# Designing a Minibinder for the Phe-Rich Edge of a Carbohydrate-Binding Domain

This site poses a mixed chemical problem. The target offers a strand lined with aromatic residues, Phe11, Phe13 and Phe15, whose backbone can pair with a strand from a partner. Greasy surface from Pro40 and Leu45 lies close by, but so do polar and charged groups: His16, Lys35, Ser36, His44, Asp218 and Asn219. A binder has to cover the nonpolar patches without leaving the polar groups unsatisfied.

The target is a carbohydrate-binding domain-containing protein from Bacteria. Every structure and every binding outcome described here is computed, and only experiments could confirm them.

Target sequence: MSSIIPNTAFFLFTFHCAKQKSEIKIDGNLSEWDKSNIVPDLMHLSGQKPFADVYFSWDYDNLYIGWDVPSKNTPVEVDLIRFWTKDCMELWLDLRNEKPSRRYNEHCHHFFLLPKGNKSNAELAAVGECREPGASIQDTIYDHKEIEIASIIRKNGYSVEARIPQSVIPTYDPSNFPKIGFNYHINNTDRKAQWWSCGTDFLRHIDPSTWGTIELIDND

The binder is a 65-residue minibinder. In the starting model, its strand 5 runs beside the target's Phe-rich strand. The backbones of binder residues Ile59, Glu61 and Leu63 hydrogen-bond with those of target residues Thr14, Leu12 and Phe10. Binder residues Phe3, Ile5, Ile58 and Leu60 add nonpolar contacts, while Lys45 and Lys56 make polar ones.

Starting design: MKFLIVDIEDLEELKEGERKSVDGILLEDGTSREVRGTLYKKNNKYRVKASDTDAKLIILEKLEQ

Co-folded model of the target and the binder:
């Protein structure tokens, strides 16, 4: 039988994400993250190999994202302005998960997270937000101070943790809208990339209908 | 961690308290393969097994709907 997923671009994937039960310290150390919060690797379905372990979690006041790059051949490098060209995660969220809507609206967010390059201290992690599709310099926040972020840079790898509070994502309302449109893209200076539900074949940065879905689950 | 990808249509067909065999894609240890699994519905929630072990559900939906 041919593969039942011969081209993932024609499919929507939904992953169930358990609620965070204990406080996460944002210090770059991912050891406290529950394995149940691992974002499943879908790249193997398209013949690509992942290089990062990605975690997502939530509570009623925050979203949490983290990733670990356990093995890396090149030093960590960043470019705060052209963030997509070096070591960086881009994260797309649609707080309403409106499918098949193609419109980027007030529920949509595009964050970029860097393992270093903070404007106040270049050795610290940085986080910003593109307020418009297409990453316009005029519409980009390069120092998003309300987002707590931290990293650990190792000789041959790195990890990053971030907490995105409701104040940054003001339409976040998991009680009434527990499905979140979700995608990420991690660029690696080892000449690798990793994504979740939609790779570079689509205009993922401007079309939220191409993003997959995380359903926020409270099993309490 | 094991994940089983199951078509949304299989979920929609299942009634509370029922189980059914489903075709799925098992994601395990950086690999993927086609398997038969079991889908359960209890308390309006879904659980899945790949062969004889629990897995986490990933729901697959064709975008043409």
């Amino acid at each position: 039988m041919s593969s039942i997923i011969p081209n993932t671009a024609f499919f929507l994937f939904t992953f169930h994400c358990a609620k965070q039960k204990s406080e996460i310290k944002i210090d770059g150390n991912l050891s406290e993250w529950d394995k149940s919060n691992i974002v499943p690797d879908l790249m193997h379905l398209s013949g690509q190999k992942p290089f990062a372990d990605v975690y997502f979690s939530w509570d009623y006041d925050n979203l949490y994202i983290g990733w670990d790059v356990p093995s890396k051949n090149t030093p960590v490098e960043v470019d705060l302005i052209r963030f997509w060209t070096k070591d960086c995660m881009e994260l797309w969220l649609d707080l309403r998960n409106e499918k098949p809507s193609r419109r980027y609206n007030e529920h949509c967010h595009h964050f970029f997270l860097l393992p270093k390059g903070n404007k106040s201290n270049a050795e610290l992690a940085a986080v910003g937000e593109c307020r418009e599709p297409g990453a316009s310099i005029q519409d980009t926040i390069y120092d998003h101070k309300e987002i707590e972020i931290a990293s650990i840079i190792r000789k041959n790898g790195y990890s990053v943790e971030a907490r995105i509070p409701q104040s940054v994502i003001p339409t976040y309302d998991p009680s009434n809208f527990p499905k979140i449109g979700f995608n990420y893209h991690i660029n690696n200076t080892d000449r690798k990339a990793q994504w979740w539900s939609c790779g570079t074949d689509f205009l993922r940065h401007i079309d939220p209908s191409t993003w997959g879905t995380i359903e926020l689950i409270d099993n309490d | 961690m094991k994940f089983l990808i199951v078509d949304i249509e299989d979920l929609e067909e299942l009634k509370e308290g029922e189980r059914k065999s489903v075709d799925g894609i098992l994601l395990e240890d950086g690999t993927s393969r086609e398997v038969r699994g079991t889908l359960y519905k209890k308390n309006n929630k879904y659980r899945v097994k790949a062969s004889d072990t629990d897995a986490k559900l990933i729901i697959l939906e064709k975008l043409e709907q």

## K62R

The first step makes the swap K62R, near the end of binder strand 5. It is predicted to be harmless, with no real change in binding, and the starting design remains the best design so far. Lys62 lies against the target's Phe11, and Arg62 does the same. Both side chains are long and positively charged, which probably explains why the exchange matters so little.

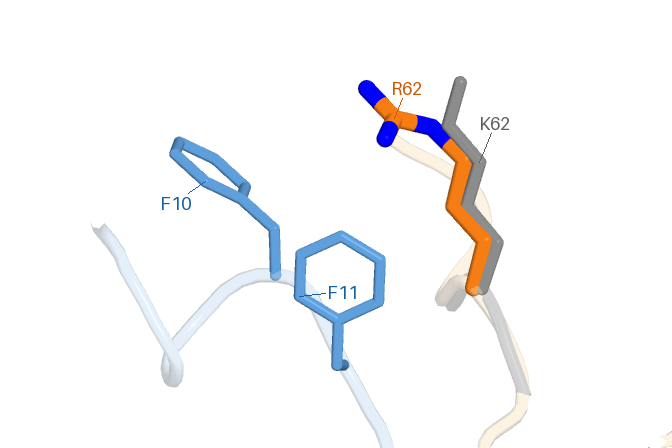
Close-up of K62R near target residues Phe10 and Phe11, with the old side chain in gray, the new one in orange and the target's residues in blue. Only one of the repeated predictions is pictured each time, with dashes for its possible hydrogen bonds; the text goes by what most predictions agree on, which may be fewer bonds.

## F3R

This step swaps an aromatic residue on binder strand 1 for a charged one, F3R. It is predicted to be very damaging, so the starting design is kept. Phe3 rests against the target's Phe15 and Pro40. With Arg3 the model no longer places the binder with any certainty, so there are no new contacts to compare. A likely reason is that a charged side chain is a poor replacement for an aromatic ring on a nonpolar patch.

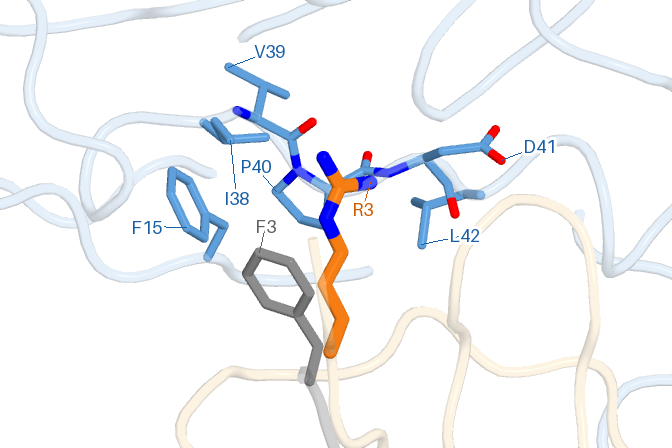
Close-up of F3R, laid onto the earlier design's pose, near target residues Phe15, Ile38, Pro40 and Leu42.

## K56R

The swap here is K56R, at the start of binder strand 5. It is predicted to be tolerated, ranking level with the starting design, which stays in place. The Lys56 side chain hydrogen-bonds to the backbone of the target's His16 and Ser36. Arg56 keeps both bonds and also rests against Ser36. The shared positive charge and hydrogen-bonding ability probably make the two interchangeable here.

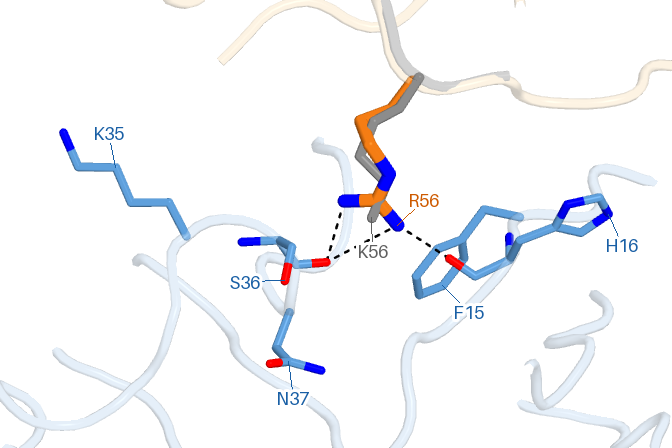
Close-up of K56R near target residues Phe15, His16, Lys35, Ser36 and Asn37.

## I59Q

This step makes the swap I59Q, in the middle of binder strand 5. The change is predicted to be harmful, and it is not carried forward. Gln59 keeps the backbone pairing with the target's Thr14 and the side-chain contact there, and it even gains a hydrogen bond to His16. On contacts alone it should do well. Perhaps the new bond does not repay the cost of putting a polar side chain where a nonpolar one was.

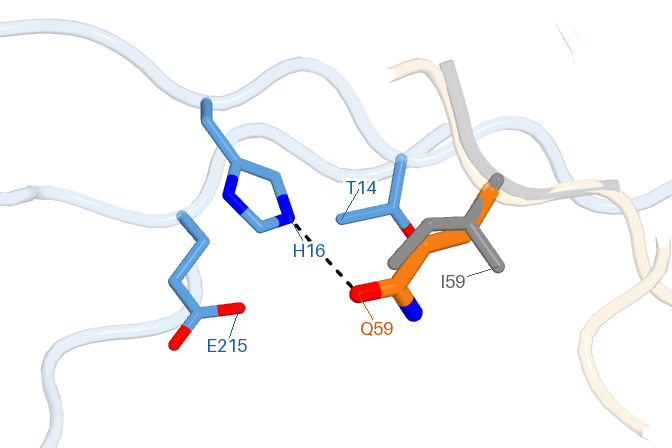
Close-up of I59Q near target residues Thr14, His16 and Glu215.

## I58V

One position back on strand 5, the swap is I58V. It is predicted to be advantageous, and the Val58 version becomes the best design so far. Ile58 touches the target's Phe13 and Pro40, and Val58 touches the same two residues. The contact list therefore does not explain the gain. It shows only that a smaller nonpolar side chain can still cover this patch.

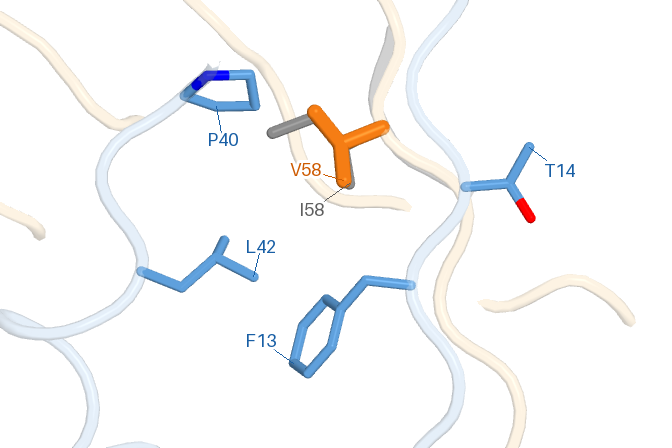
Close-up of I58V near target residues Phe13, Thr14, Pro40 and Leu42.

## K41L

This step turns to binder strand 3 with the swap K41L. It is predicted to be severely harmful, and the Val58 design stays as it was. Lys41 has no lasting contact with the target, and with Leu41 the binder's placement becomes uncertain. Contacts cannot explain the loss. The result is a reminder that a residue away from the interface can still matter to the prediction.

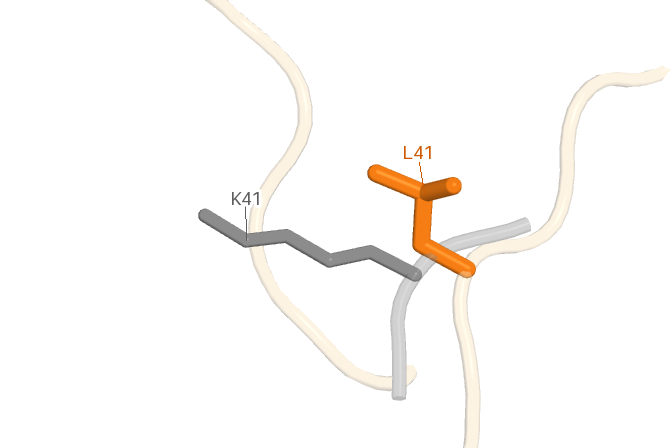
Close-up of K41L, laid onto the earlier design's pose, with no target residue close enough to be drawn.

## L57I

The swap L57I exchanges two nonpolar side chains of equal size but different shape on binder strand 5. It is predicted to be highly damaging, so Leu57 is retained. Leu57 only grazes the target's Thr14, whereas Ile57 settles against His16. The variant thus gains a contact and still falls far behind, which the contacts do not account for.

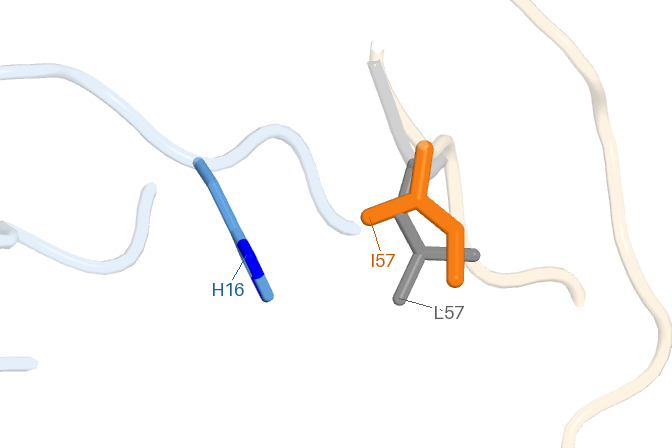
Close-up of L57I near target residue His16.

## M1Q, K56Q, K62P and L63R

This step makes four swaps together: M1Q at the binder's first residue, K56Q and K62P on strand 5, and L63R in the loop that follows. The set is predicted to be helpful, and all four are carried forward in the new best design so far.

The largest change in contacts is at position 63. Leu63 pairs through its backbone with the target's Phe10 and lies against Phe10, Phe11 and Leu12. Arg63 keeps all of that, reaches Phe202, and adds side-chain hydrogen bonds to the backbone of Thr8, Phe11, Ser197 and Thr210.

Elsewhere, Gln1 touches Ile38 as well as Lys35. Gln56 keeps its bond to the Ser36 backbone but loses the one to His16. Pro62 has only slight contact with Phe10 and Phe11. Binder residues Ile5 and Ile25 lose their contact with Leu45. The new hydrogen bonds of Arg63 may well contribute, but this step alone cannot divide the credit among the four swaps.

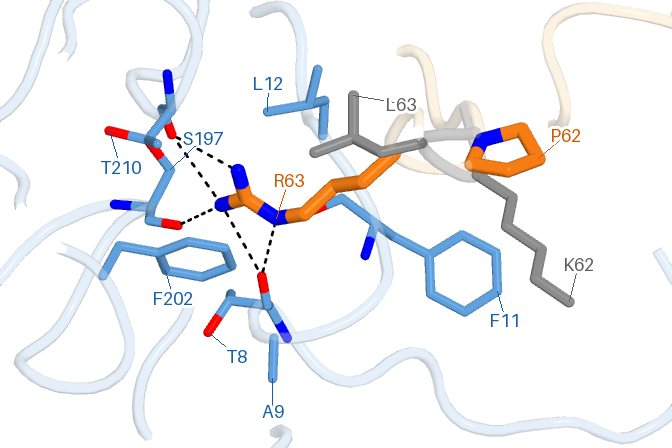
Close-up of L63R and K62P near target residues Thr8, Phe11, Leu12, Ser197, Phe202 and Thr210.

## V58N

The swap V58N returns to a position already changed on binder strand 5. It is predicted to be strongly harmful, and Val58 stays. Val58 sits against the target's Phe13 and Pro40, but with Asn58 the model loses confidence in where the binder goes. Asn is close to Val in size but polar, so the likely problem is polarity against a greasy surface.

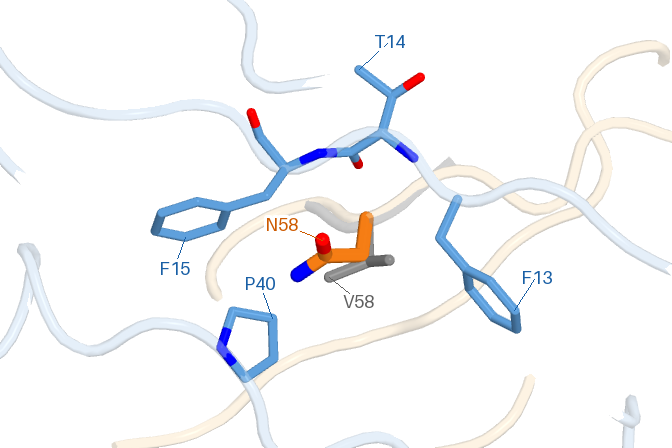
Close-up of V58N, laid onto the earlier design's pose, near target residues Phe13, Thr14, Phe15 and Pro40.

## R63T

This step tests the loop after strand 5 with the swap R63T. It is predicted to be very harmful, and the best design so far keeps Arg63. Thr63 holds on to the backbone pairing with the target's Phe10 and the contacts with Phe10, Phe11 and Leu12. Its side chain bonds to the Phe10 backbone, but the four hydrogen bonds made by Arg63 and its contact with Phe202 are gone. Thr is probably too short to replace that wide reach.

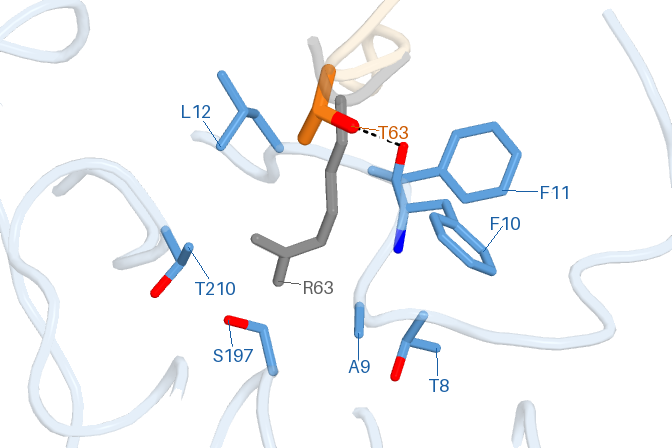
Close-up of R63T near target residues Thr8, Phe10, Phe11, Leu12, Ser197 and Thr210.

## R63L

The same position now takes the swap R63L, which restores the starting residue in the newer design. It is predicted to be damaging, though less drastically than Thr63, and Arg63 is kept once more. Leu63 retains the backbone pairing and its contacts with the target's Phe10 and Phe11. It loses every side-chain hydrogen bond along with the contacts to Leu12 and Phe202. Binder residues Ile5 and Leu27 gain contact with Leu45, apparently without making up the difference. This comparison isolates position 63, and suggests that Arg63 is a real part of the benefit seen when it arrived with three other swaps.

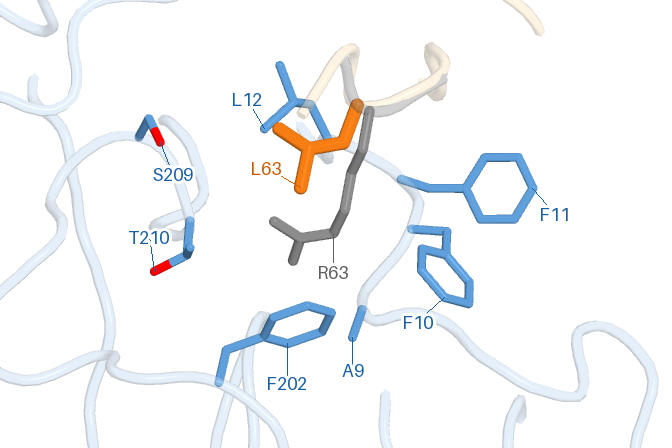
Close-up of R63L near target residues Phe10, Phe11, Leu12, Phe202 and Thr210.

## F3Q, E34L, L60T and E61I

Four swaps again come together: F3Q on binder strand 1, E34L on strand 3, and L60T and E61I on strand 5. The combination is predicted to be extremely damaging, and none of it is carried forward.

In the best design so far, Phe3 covers the target's Phe15, Ile38 and Pro40, and Leu60 touches Met1, Pro6, Phe11 and Phe13. Glu34 hydrogen-bonds to Ser3 and to the backbone of Ile4, while Glu61 pairs through its backbone with Leu12. None of these contacts can be traced in the variant, whose placement is uncertain. Losing nonpolar side chains at positions 3 and 60 may hurt, but the blame cannot be assigned to any single swap.

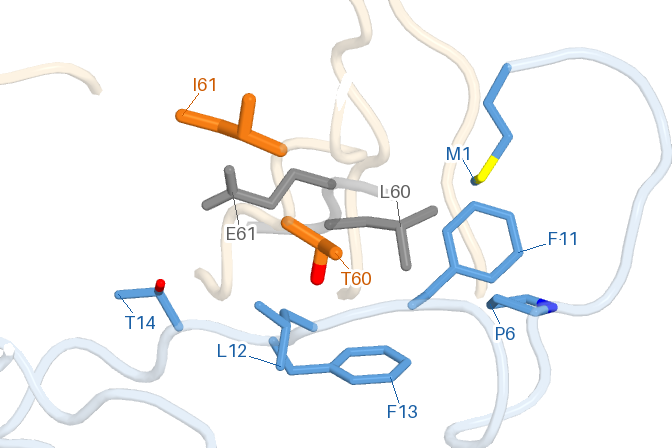
Close-up of L60T and E61I, laid onto the earlier design's pose, near target residues Met1, Pro6, Phe11, Leu12 and Phe13.

## Q56R

The swap Q56R puts a positive charge back at the start of binder strand 5. It is predicted to be harmless, no better and no worse overall, so Gln56 stays. Gln56 bonds to the backbone of the target's Ser36. Arg56 does too, and adds bonds to the backbone of His16, Lys35 and Ile38. Meanwhile, binder residue Phe3 loses its contact with Phe15. That loss may offset the added hydrogen bonds.

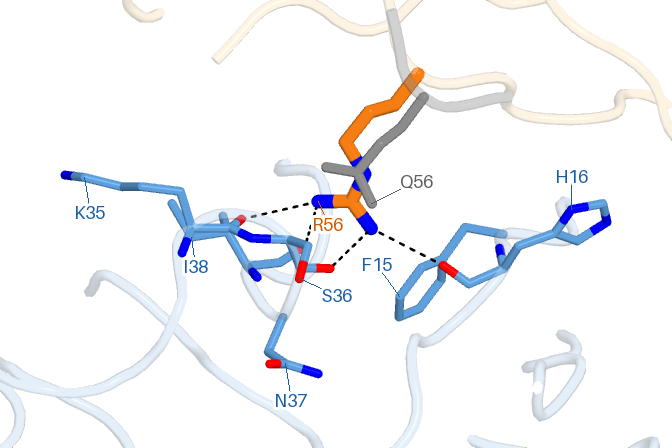
Close-up of Q56R near target residues His16, Lys35, Ser36 and Ile38.

## L60M

This step makes the swap L60M, toward the end of binder strand 5. It is predicted to be beneficial, and the Met60 version becomes the best design so far. Oddly, the contact list gets shorter. Met60 keeps the target's Pro6 and Phe13 but no longer touches Met1 or Phe11, and a backbone hydrogen bond from binder residue Thr31 to His44 disappears. The contacts do not explain the gain, although Met does preserve the nonpolar character of the position.

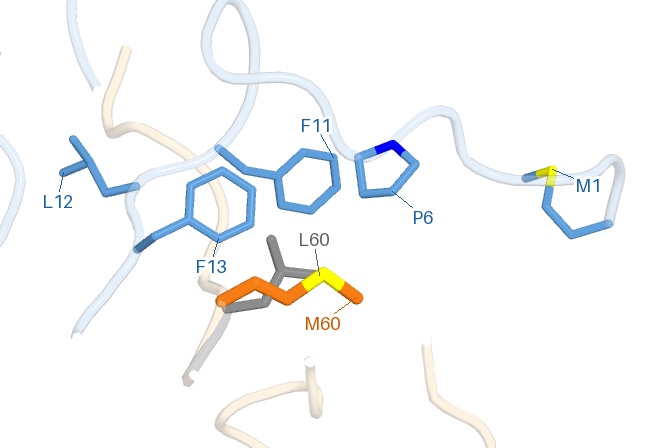
Close-up of L60M near target residues Met1, Pro6, Phe11 and Phe13.

## S32A

On binder strand 3, the swap is S32A. It is predicted to be tolerated, with no meaningful shift, and Ser32 remains. Ser32 has only a passing contact with the target's Leu45. Ala32 has similarly light contact with Ile5, His44 and Leu45. Both side chains are small, and neither seems to do much at the interface.

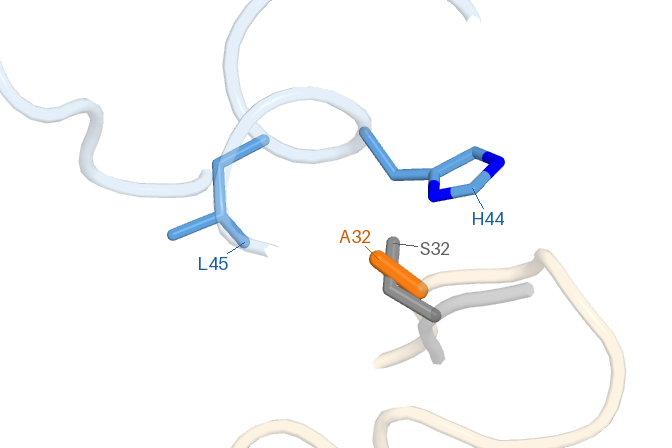
Close-up of S32A near target residues His44 and Leu45.

## Q65N

The swap Q65N falls on the binder's last residue. It is predicted to be neutral, and Gln65 is kept. Gln65 makes only a faint contact with the target's Arg102, and Asn65 makes none that lasts. A hydrogen bond from binder residue Glu34 to Ser3 appears, without a visible effect on the ranking. With so little contact to lose, a small effect is unsurprising.

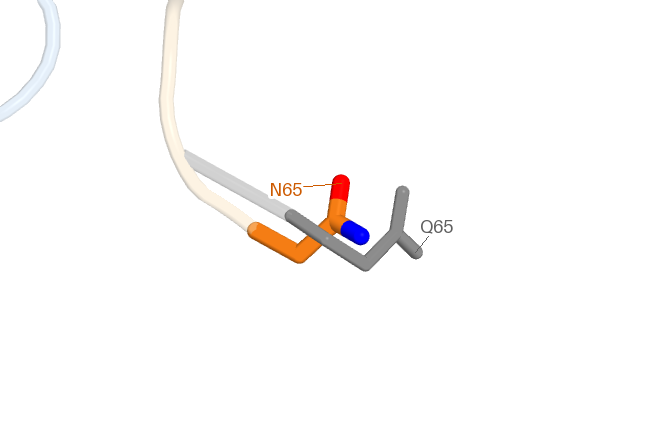
Close-up of Q65N, with no target residue close enough to be drawn.

## F3M

This step comes back to binder strand 1 with the swap F3M. It is predicted to be severely damaging, and Phe3 is retained. Phe3 covers the target's Phe15, Ile38 and Pro40, while Met3 keeps only Pro40. Met is nonpolar and fairly large, so greasiness alone does not seem to be enough. The aromatic ring probably matters here.

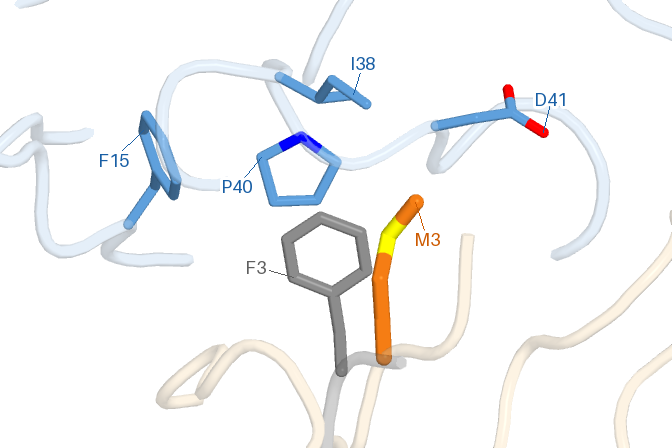
Close-up of F3M near target residues Phe15, Ile38, Pro40 and Asp41.

## The final design

The overall best is the Met60 design. It carries M1Q, K56Q, I58V, L60M, K62P and L63R, and is predicted to bind far better than the starting design, with a confidently modelled interface.

Final design: QKFLIVDIEDLEELKEGERKSVDGILLEDGTSREVRGTLYKKNNKYRVKASDTDAQLVIMEPREQ

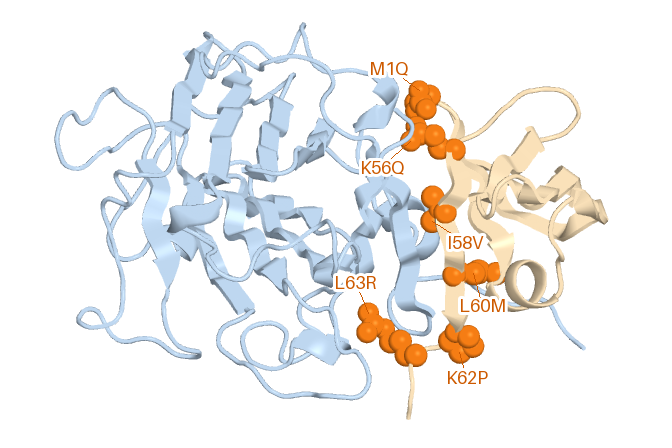
The whole final complex, with the target in pale blue, the binder in pale orange, and the side chains that differ from the start as orange spheres.

## What this target wants from a binder

The predictions favor a binder strand that pairs with the target's Phe-rich strand, using the backbones of residues 59, 61 and 63 to meet Thr14, Leu12 and Phe10. That pairing is not sufficient, though: I59Q, R63T and R63L all keep their backbone bonds and still rank lower.

Position 3 calls for Phe against the target's Phe15, Ile38 and Pro40. Arg and Met each fare far worse alone, and Gln appears only in a failed group. Position 58 wants a nonpolar side chain against Phe13 and Pro40, with Val favored over Ile and Asn strongly disfavored. Position 59 favors Ile over Gln. Position 60 suits a large nonpolar residue near Pro6 and Phe13, with Met ahead of Leu. Thr60 was only modelled alongside other swaps, so its own effect is unknown.

Position 63 is where a long, hydrogen-bonding side chain pays off. Arg can reach the backbone of Thr8, Ser197 and Thr210 while also lying against Phe202, and both Leu and Thr give that up. Position 56 is more forgiving: Arg ranks level with Lys in one background and with Gln in another, and all three can bond to the Ser36 backbone.

Some positions leave room for choice. Lys and Arg are equivalent at 62, as are Ser and Ala at 32, and Gln and Asn at 65. The separate effects of Gln1 and Pro62 remain unknown, because they arrived together with other swaps.

The main things to avoid are polar or charged side chains at the greasy positions 3 and 58, and short or purely nonpolar ones at 63. It is also wise to leave Lys41 and Leu57 alone. Both look unimportant from their contacts, yet the single swaps tried there are predicted to be very costly. Counting contacts is therefore an incomplete guide: I59Q and L57I gain a contact and rank lower, while L60M loses several and ranks higher.